The target is a nuclear transport factor 2 family protein from Actinomycetes, possibly one domain of it, and the binder is a nanobody, numbered sequentially along its chain. All structures and binding effects here are computed, and none is measured.

Target sequence: MLEHVPDLTFELVSLRVGEDFWVVQWKVTGTSASGAGVNVDLADFVLVENGAVKEKHSYVDGVAMQAALAPAEGAS

Starting nanobody: QVQLVESGGGLVQAGGSLRLSCAASGRLSRNTLMGWFRQAPGKEREFVAAILLLDDSTYYADSVKGRFTISRDNAKNTVYLQMNSLKPEDTAVYYCAALDLLLISLGRSDADYWGQGTQVTVSS

Computed backbone of the complex, before any changes:
């Protein structure tokens, strides 16, 4: 993604902190190689064990991502 | 490059209070969650309290809510943990941590910094 969207910017939208995890929501913006605007939601679920990241699961709005990366006449 | 220095630990009677300080040298991003973890002998390191540098929102483990208060000095890179109504169960080494949430989300290995720890001992 960074190679295709070099101006990629992450804005922290929300954070929820549990005893051994957190969920962080990012708004991801930028401009695709075709010039289309990128504006998608991303959430990371991070499980922590003994002070270290054990697992990280990322969830992205796939429909918005596909639309942002697929210009009208040439995305593939 | 960030270094964290804790101070304020010590021995206190149950029911007493202590205030921990953590001073950061170097720049921390606004996406940094700065706060405290603790580790008692033979146990895993556990979360205590944190403050998000972006908006000063605060987060607490259930075991310390209502007794501990985290705060920050905006003029300095310093975070404080006010610990009231201390119990013997609070006895631990307290580690200051600075966790860059963006770098962690990006999978970077240089995303977290830890202090050397300060001992808090609560006698009954």
């Amino acid at each position: 993604m960074l190679e295709h969207v070099p101006d990629l910017t992450f804005e922290l939208v929300s954070l929820r902190v549990g005893e051994d995890f957190w969920v962080v929501q990012w708004k991801v913006t930028g401009t695709s190689a075709s010039g289309a605007g990128v504006n998608v939601d991303l959430a990371d679920f991070v499980l922590v064990e003994n002070g270290a990241v054990k697992e990280k699961h990322s969830y992205v709005d796939g429909v918005a991502m596909q639309a942002a990366l697929a210009p009208a006449e040439g995305a593939s | 490059q960030v270094q964290l220095v804790e101070s304020g630990g010590g021995l206190v009677q149950a029911g007493g209070s202590l205030r921990l300080s953590c001073a950061a040298s170097g720049r921390l991003s606004r996406n940094t969650l700065m706060g405290w973890f603790r580790q008692a002998p033979g146990k895993e390191r556990e979360f205590v309290a944190a403050i998000l540098l972006l908006d000063d929102s605060t987060y607490y483990a259930d075991s310390v809510k209502g007794r501990f208060t985290i705060s920050r000095d905006n003029a300095k890179n310093t975070v404080y943990l006010q610990m009231n109504s201390l119990k013997p169960e609070d006895t631990a080494v307290y580690y200051c941590a600075a966790l860059d949430l963006l770098l962690i989300s990006l999978g970077r290995s240089d995303a977290d910094y830890w202090g050397q720890g300060t001992q808090v001992t609560v006698s009954s």

The starting design lies against a largely hydrophobic set of target strands. Its CDR3 loop covers the target's Phe10, Trp22 and Trp26 and hydrogen-bonds to Asp44. CDR1 and CDR2 reach the target's Leu12, Leu15, Val17 and Trp26, while the framework meets the loops around Glu19 and Asn50. This design is our first reference, the one a substitution has to beat.

## Trial 1: position 101

We begin in CDR3 with leucine 101 to tryptophan, which is predicted to diminish binding sharply. The leucine nestles among the target's Leu15, Trp22 and Trp26, whereas the variant cannot be placed reliably. The double ring is probably too bulky for that space.

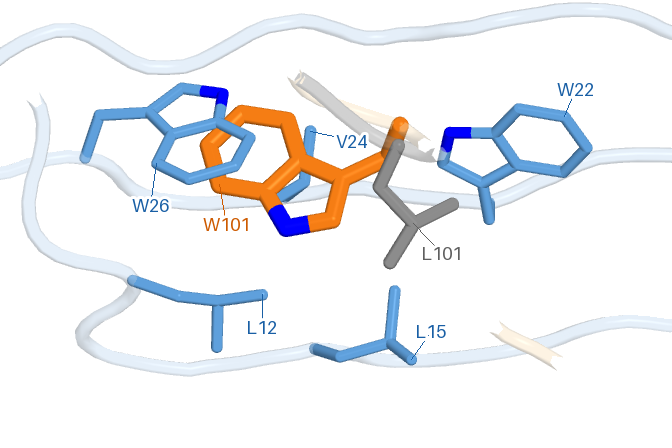
Leucine 101 (gray) to tryptophan (orange), overlaid on the reference pose, with target Leu15, Trp22 and Trp26 in blue. In every panel, a dashed line is a polar contact in that particular model; only those that persist from model to model count as bonds in the text.

## Trial 2: position 101

With leucine 101 to lysine, the design ranks far lower. Again no dependable binding arrangement emerges. Lysine is slimmer than tryptophan, but it would bury a charge among greasy side chains, which is likely costly.

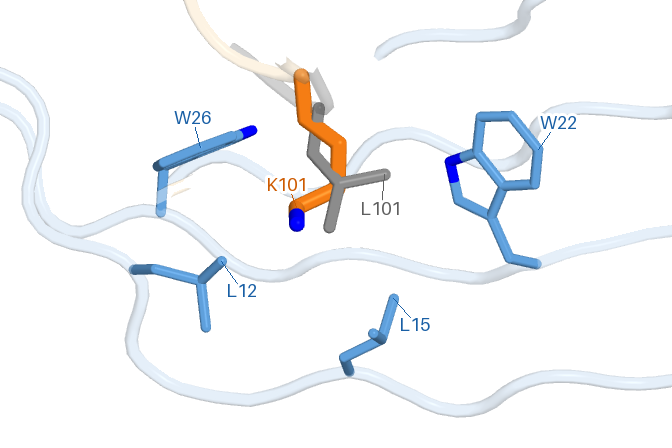
Leucine 101 to lysine, overlaid on the reference pose near target Leu15, Trp22 and Trp26.

## Trial 3: position 31

In CDR1, asparagine 31 to serine makes the modelled interaction weaker. The asparagine rests against the target's Trp26, and with serine the docking becomes uncertain. The shorter side chain may fall short of that ring.

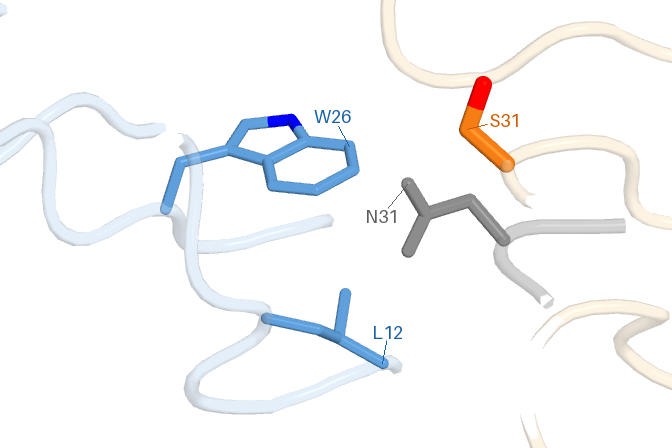
Asparagine 31 to serine, with target Leu12 and Trp26.

## Trial 4: position 105

Serine 105 to histidine, in CDR3, is predicted to boost binding. Serine hydrogen-bonds to the target's Trp26 and Asp44. Histidine gives up Trp26, keeps the Asp44 bond and a backbone bond to Lys56, and lays its ring against Phe10, Leu42 and Asp44. It seems to fill more space while still satisfying the acid.

Elsewhere, binder Phe37 gains target Gly51, binder Leu101 gains Val24, and binder Leu106 leaves Phe10. This design becomes the reference.

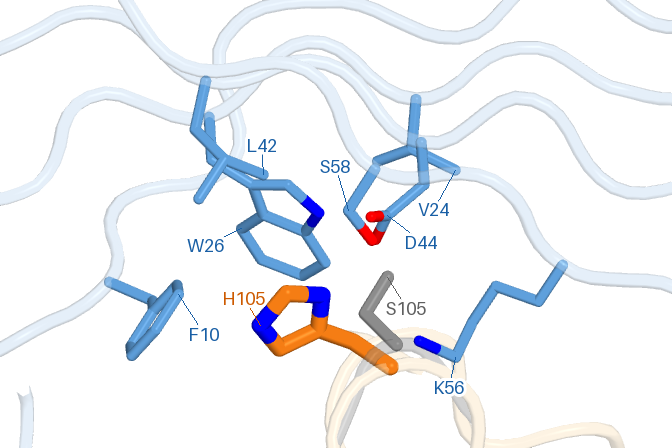
Serine 105 to histidine, with target Phe10, Trp26, Leu42, Asp44 and Lys56.

## Trial 5: position 102

Leucine 102 to phenylalanine, also in CDR3, ranks lower. Both side chains touch the target's Phe10 and Trp26, but in CDR2, Leu52 loses target Leu15 and Leu54 loses target Leu12. Perhaps the larger ring shifts how the nanobody sits in this design.

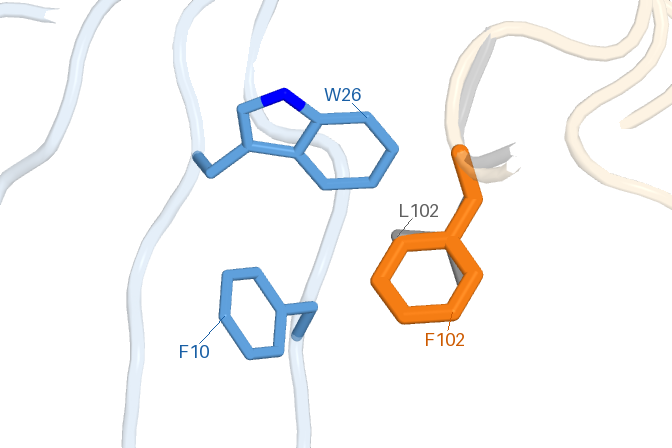
Leucine 102 to phenylalanine, with target Phe10 and Trp26.

## Trial 6: position 101

The modelled interaction gets much weaker with leucine 101 to glutamate. The leucine now touches the target's Leu15, Trp22, Val24 and Trp26, while the variant finds no convincing fit. Taken with lysine, this suggests the pocket resists charge of either sign.

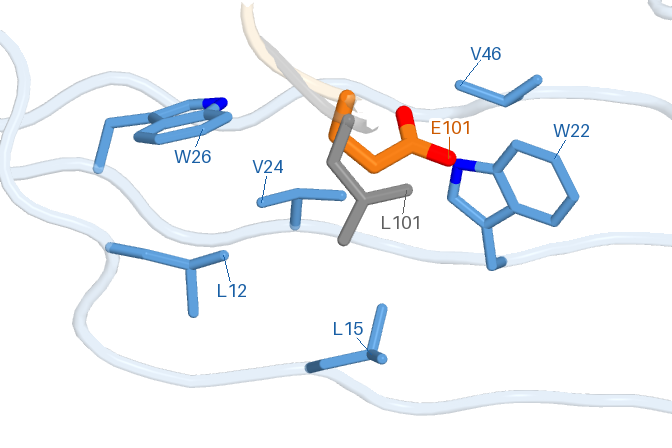
Leucine 101 to glutamate, overlaid on the reference pose near target Leu15, Trp22, Val24 and Trp26.

## Trial 7: position 104

Isoleucine 104 to proline is predicted to diminish binding greatly. This CDR3 isoleucine leans on the target's Trp22, and the proline version has no trustworthy placement. Proline has less reach and constrains the backbone, so it may distort the loop beside His105.

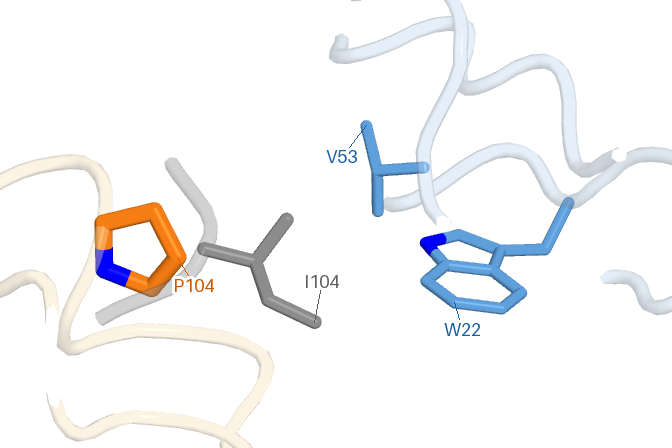
Isoleucine 104 to proline, overlaid on the reference pose near target Trp22 and Val53.

## Trial 8: position 109

Further along CDR3, serine 109 to proline leaves predicted binding essentially unchanged. Neither residue makes lasting contact with the target, and the loop apparently accepts a rigid residue here. We keep the serine.

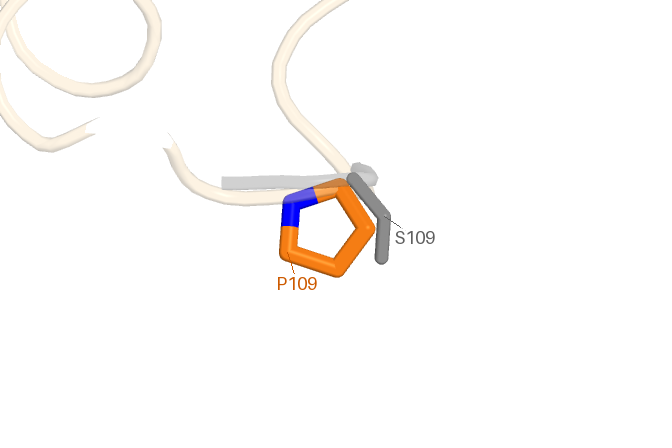
Serine 109 to proline, with no target residue near enough to draw.

## Trial 9: position 102

For leucine 102 to lysine, the modelled interaction is weaker. Lysine still lies against the target's Phe10 and Trp26, so the contacts alone do not explain the loss. Its charged tip may be uncomfortable beside those rings.

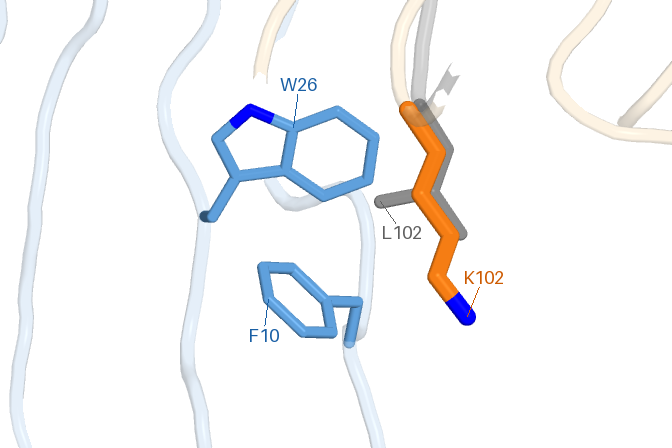
Leucine 102 to lysine, with target Phe10 and Trp26.

## Trial 10: position 112

Aspartate 112 to glycine ranks about level with the reference. This CDR3 position has no persistent target partner before or after, which probably explains why removing its charge matters little. The aspartate stays.

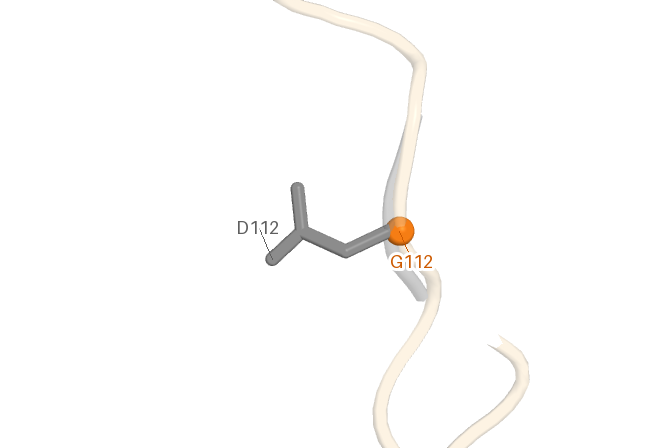
Aspartate 112 to glycine, with no target residue in drawing range.

## Trial 11: position 105

Histidine 105 to phenylalanine ranks far lower. Histidine touches the target's Phe10 and Leu42 and hydrogen-bonds to Asp44, but with phenylalanine the complex cannot be modelled with confidence. Serine and histidine can both donate a hydrogen bond to that acid and phenylalanine cannot, so a ring alone appears insufficient.

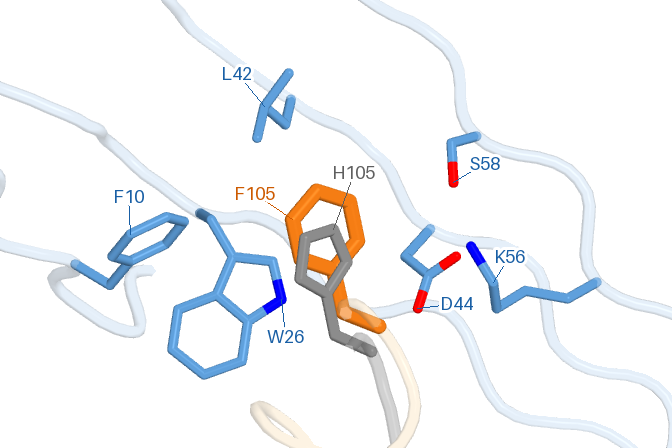
Histidine 105 to phenylalanine, with target Phe10, Leu42 and Asp44.

## Trial 12: position 99

With leucine 99 to tyrosine, in CDR3, the modelled interaction gets stronger. Tyrosine keeps leucine's contact with the target's Trp22 and adds a hydrogen bond to the backbone of Gly51, plausibly anchoring this edge.

Binder Asn31, Leu33 and Ile104 also gain target Leu12, Trp22 and Val46, respectively. Framework Glu44 is no longer close to the like-charged target Glu49, though framework Arg45 loses its backbone bond to target Asn50. These shifts may contribute too. The new reference carries Tyr99 and His105.

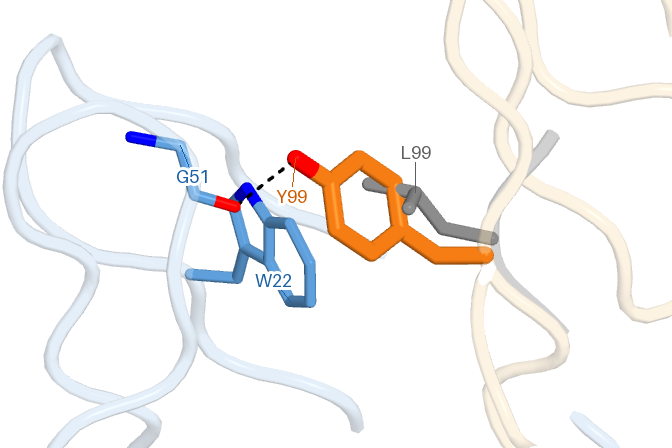
Leucine 99 to tyrosine, with target Trp22 and Gly51.

## Trial 13: position 102

We revisit leucine 102 to phenylalanine, and this time it ranks about the same as the reference. It still touches the target's Phe10 and Trp26, the earlier CDR2 losses do not recur, and binder Asp62 moves away from the like-charged target Glu19. The ring's effect seems to depend on the surrounding design. Leucine stays.

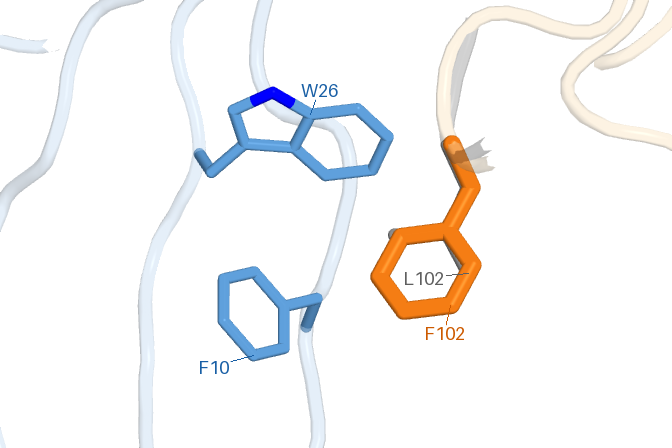
Leucine 102 to phenylalanine in the Tyr99 design, with target Phe10 and Trp26.

## Trial 14: position 59

In CDR2, tyrosine 59 to phenylalanine makes little difference to predicted binding. The reference tyrosine hydrogen-bonds to the backbone of target Leu15. Phenylalanine loses that bond but still covers Leu15 and Val17, suggesting the hydroxyl is dispensable. We retain tyrosine.

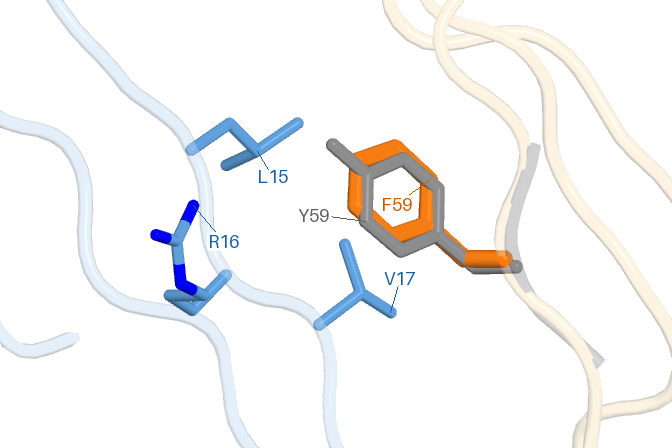
Tyrosine 59 to phenylalanine, with target Leu15 and Val17.

## Trial 15: position 101

Leucine 101 to valine is predicted to diminish binding. Valine holds on to the target's Leu12, Val24 and Trp26 but misses Leu15 and Trp22, and binder Asn31 loses Trp26. New contacts elsewhere, including binder His105 with Trp26, do not appear to compensate. Valine is suitably hydrophobic but probably too short.

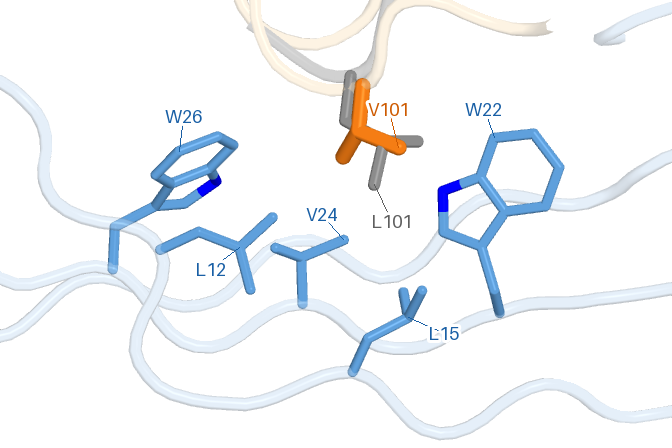
Leucine 101 to valine, with target Leu12, Leu15, Trp22, Val24 and Trp26.

## Trial 16: position 33

The modelled interaction holds steady with leucine 33 to methionine, in CDR1. Both touch the target's Leu15 and Trp22, and binder Arg45 regains its backbone bond to target Asn50. Either hydrophobic chain seems to serve, and the reference is unchanged.

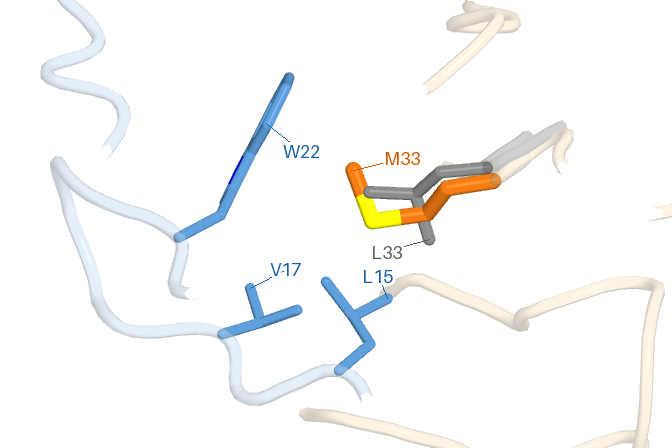
Leucine 33 to methionine, with target Leu15, Val17 and Trp22.

## Trial 17: position 59

Tyrosine 59 to asparagine ranks roughly even with the reference. Asparagine keeps the target's Val17 but loses both the contact and the hydrogen bond with Leu15, while binder Asp62 moves away from target Glu19. Even the ring appears optional here. The substitution is not carried forward.

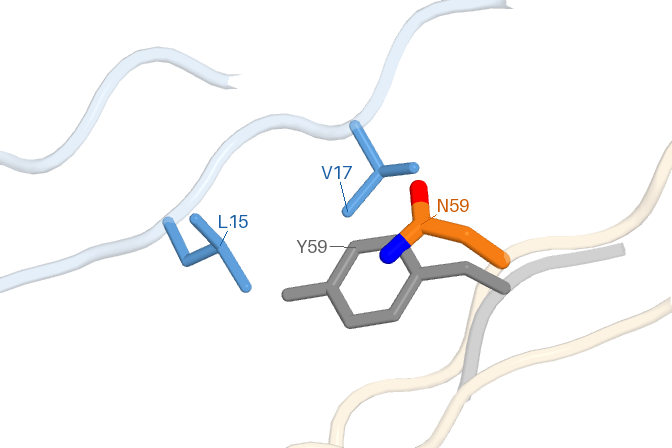
Tyrosine 59 to asparagine, with target Leu15 and Val17.

## What this target wants

The best design comes from trial 12 and combines serine 105 to histidine with leucine 99 to tyrosine. It ranks far higher than the start, with moderate confidence in its predicted interface.

Final nanobody: QVQLVESGGGLVQAGGSLRLSCAASGRLSRNTLMGWFRQAPGKEREFVAAILLLDDSTYYADSVKGRFTISRDNAKNTVYLQMNSLKPEDTAVYYCAAYDLLLIHLGRSDADYWGQGTQVTVSS

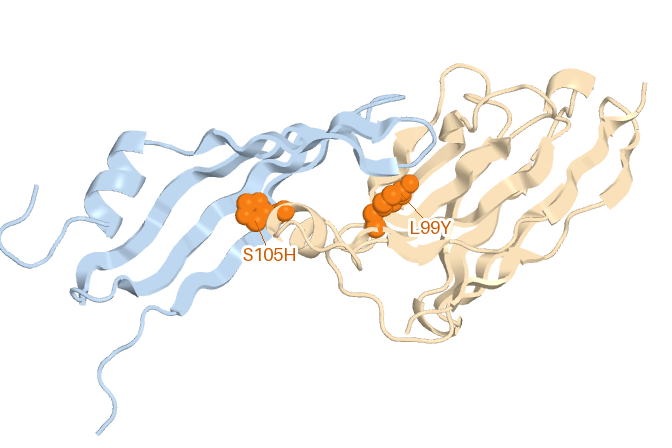
The final complex, with the target pale blue, the binder pale orange and the substituted side chains as orange spheres.

The predictions favor an interface carried by CDR3. Binder position 101 wants a medium-sized hydrophobe, leucine, to span the target's Leu12, Leu15, Trp22, Val24 and Trp26. Position 105 does best with histidine, a ring that can hydrogen-bond to target Asp44, and position 99 with tyrosine, which reaches from target Trp22 to the Gly51 backbone. Leu102, Ile104 and CDR1's Asn31 are worth keeping, while positions 33, 59, 109 and 112 tolerate the substitutions tried.

The same predictions argue against charge at 101 or 102, a much bulkier or a shorter side chain at 101, serine at 31, proline at 104, and a nonpolar ring at 105.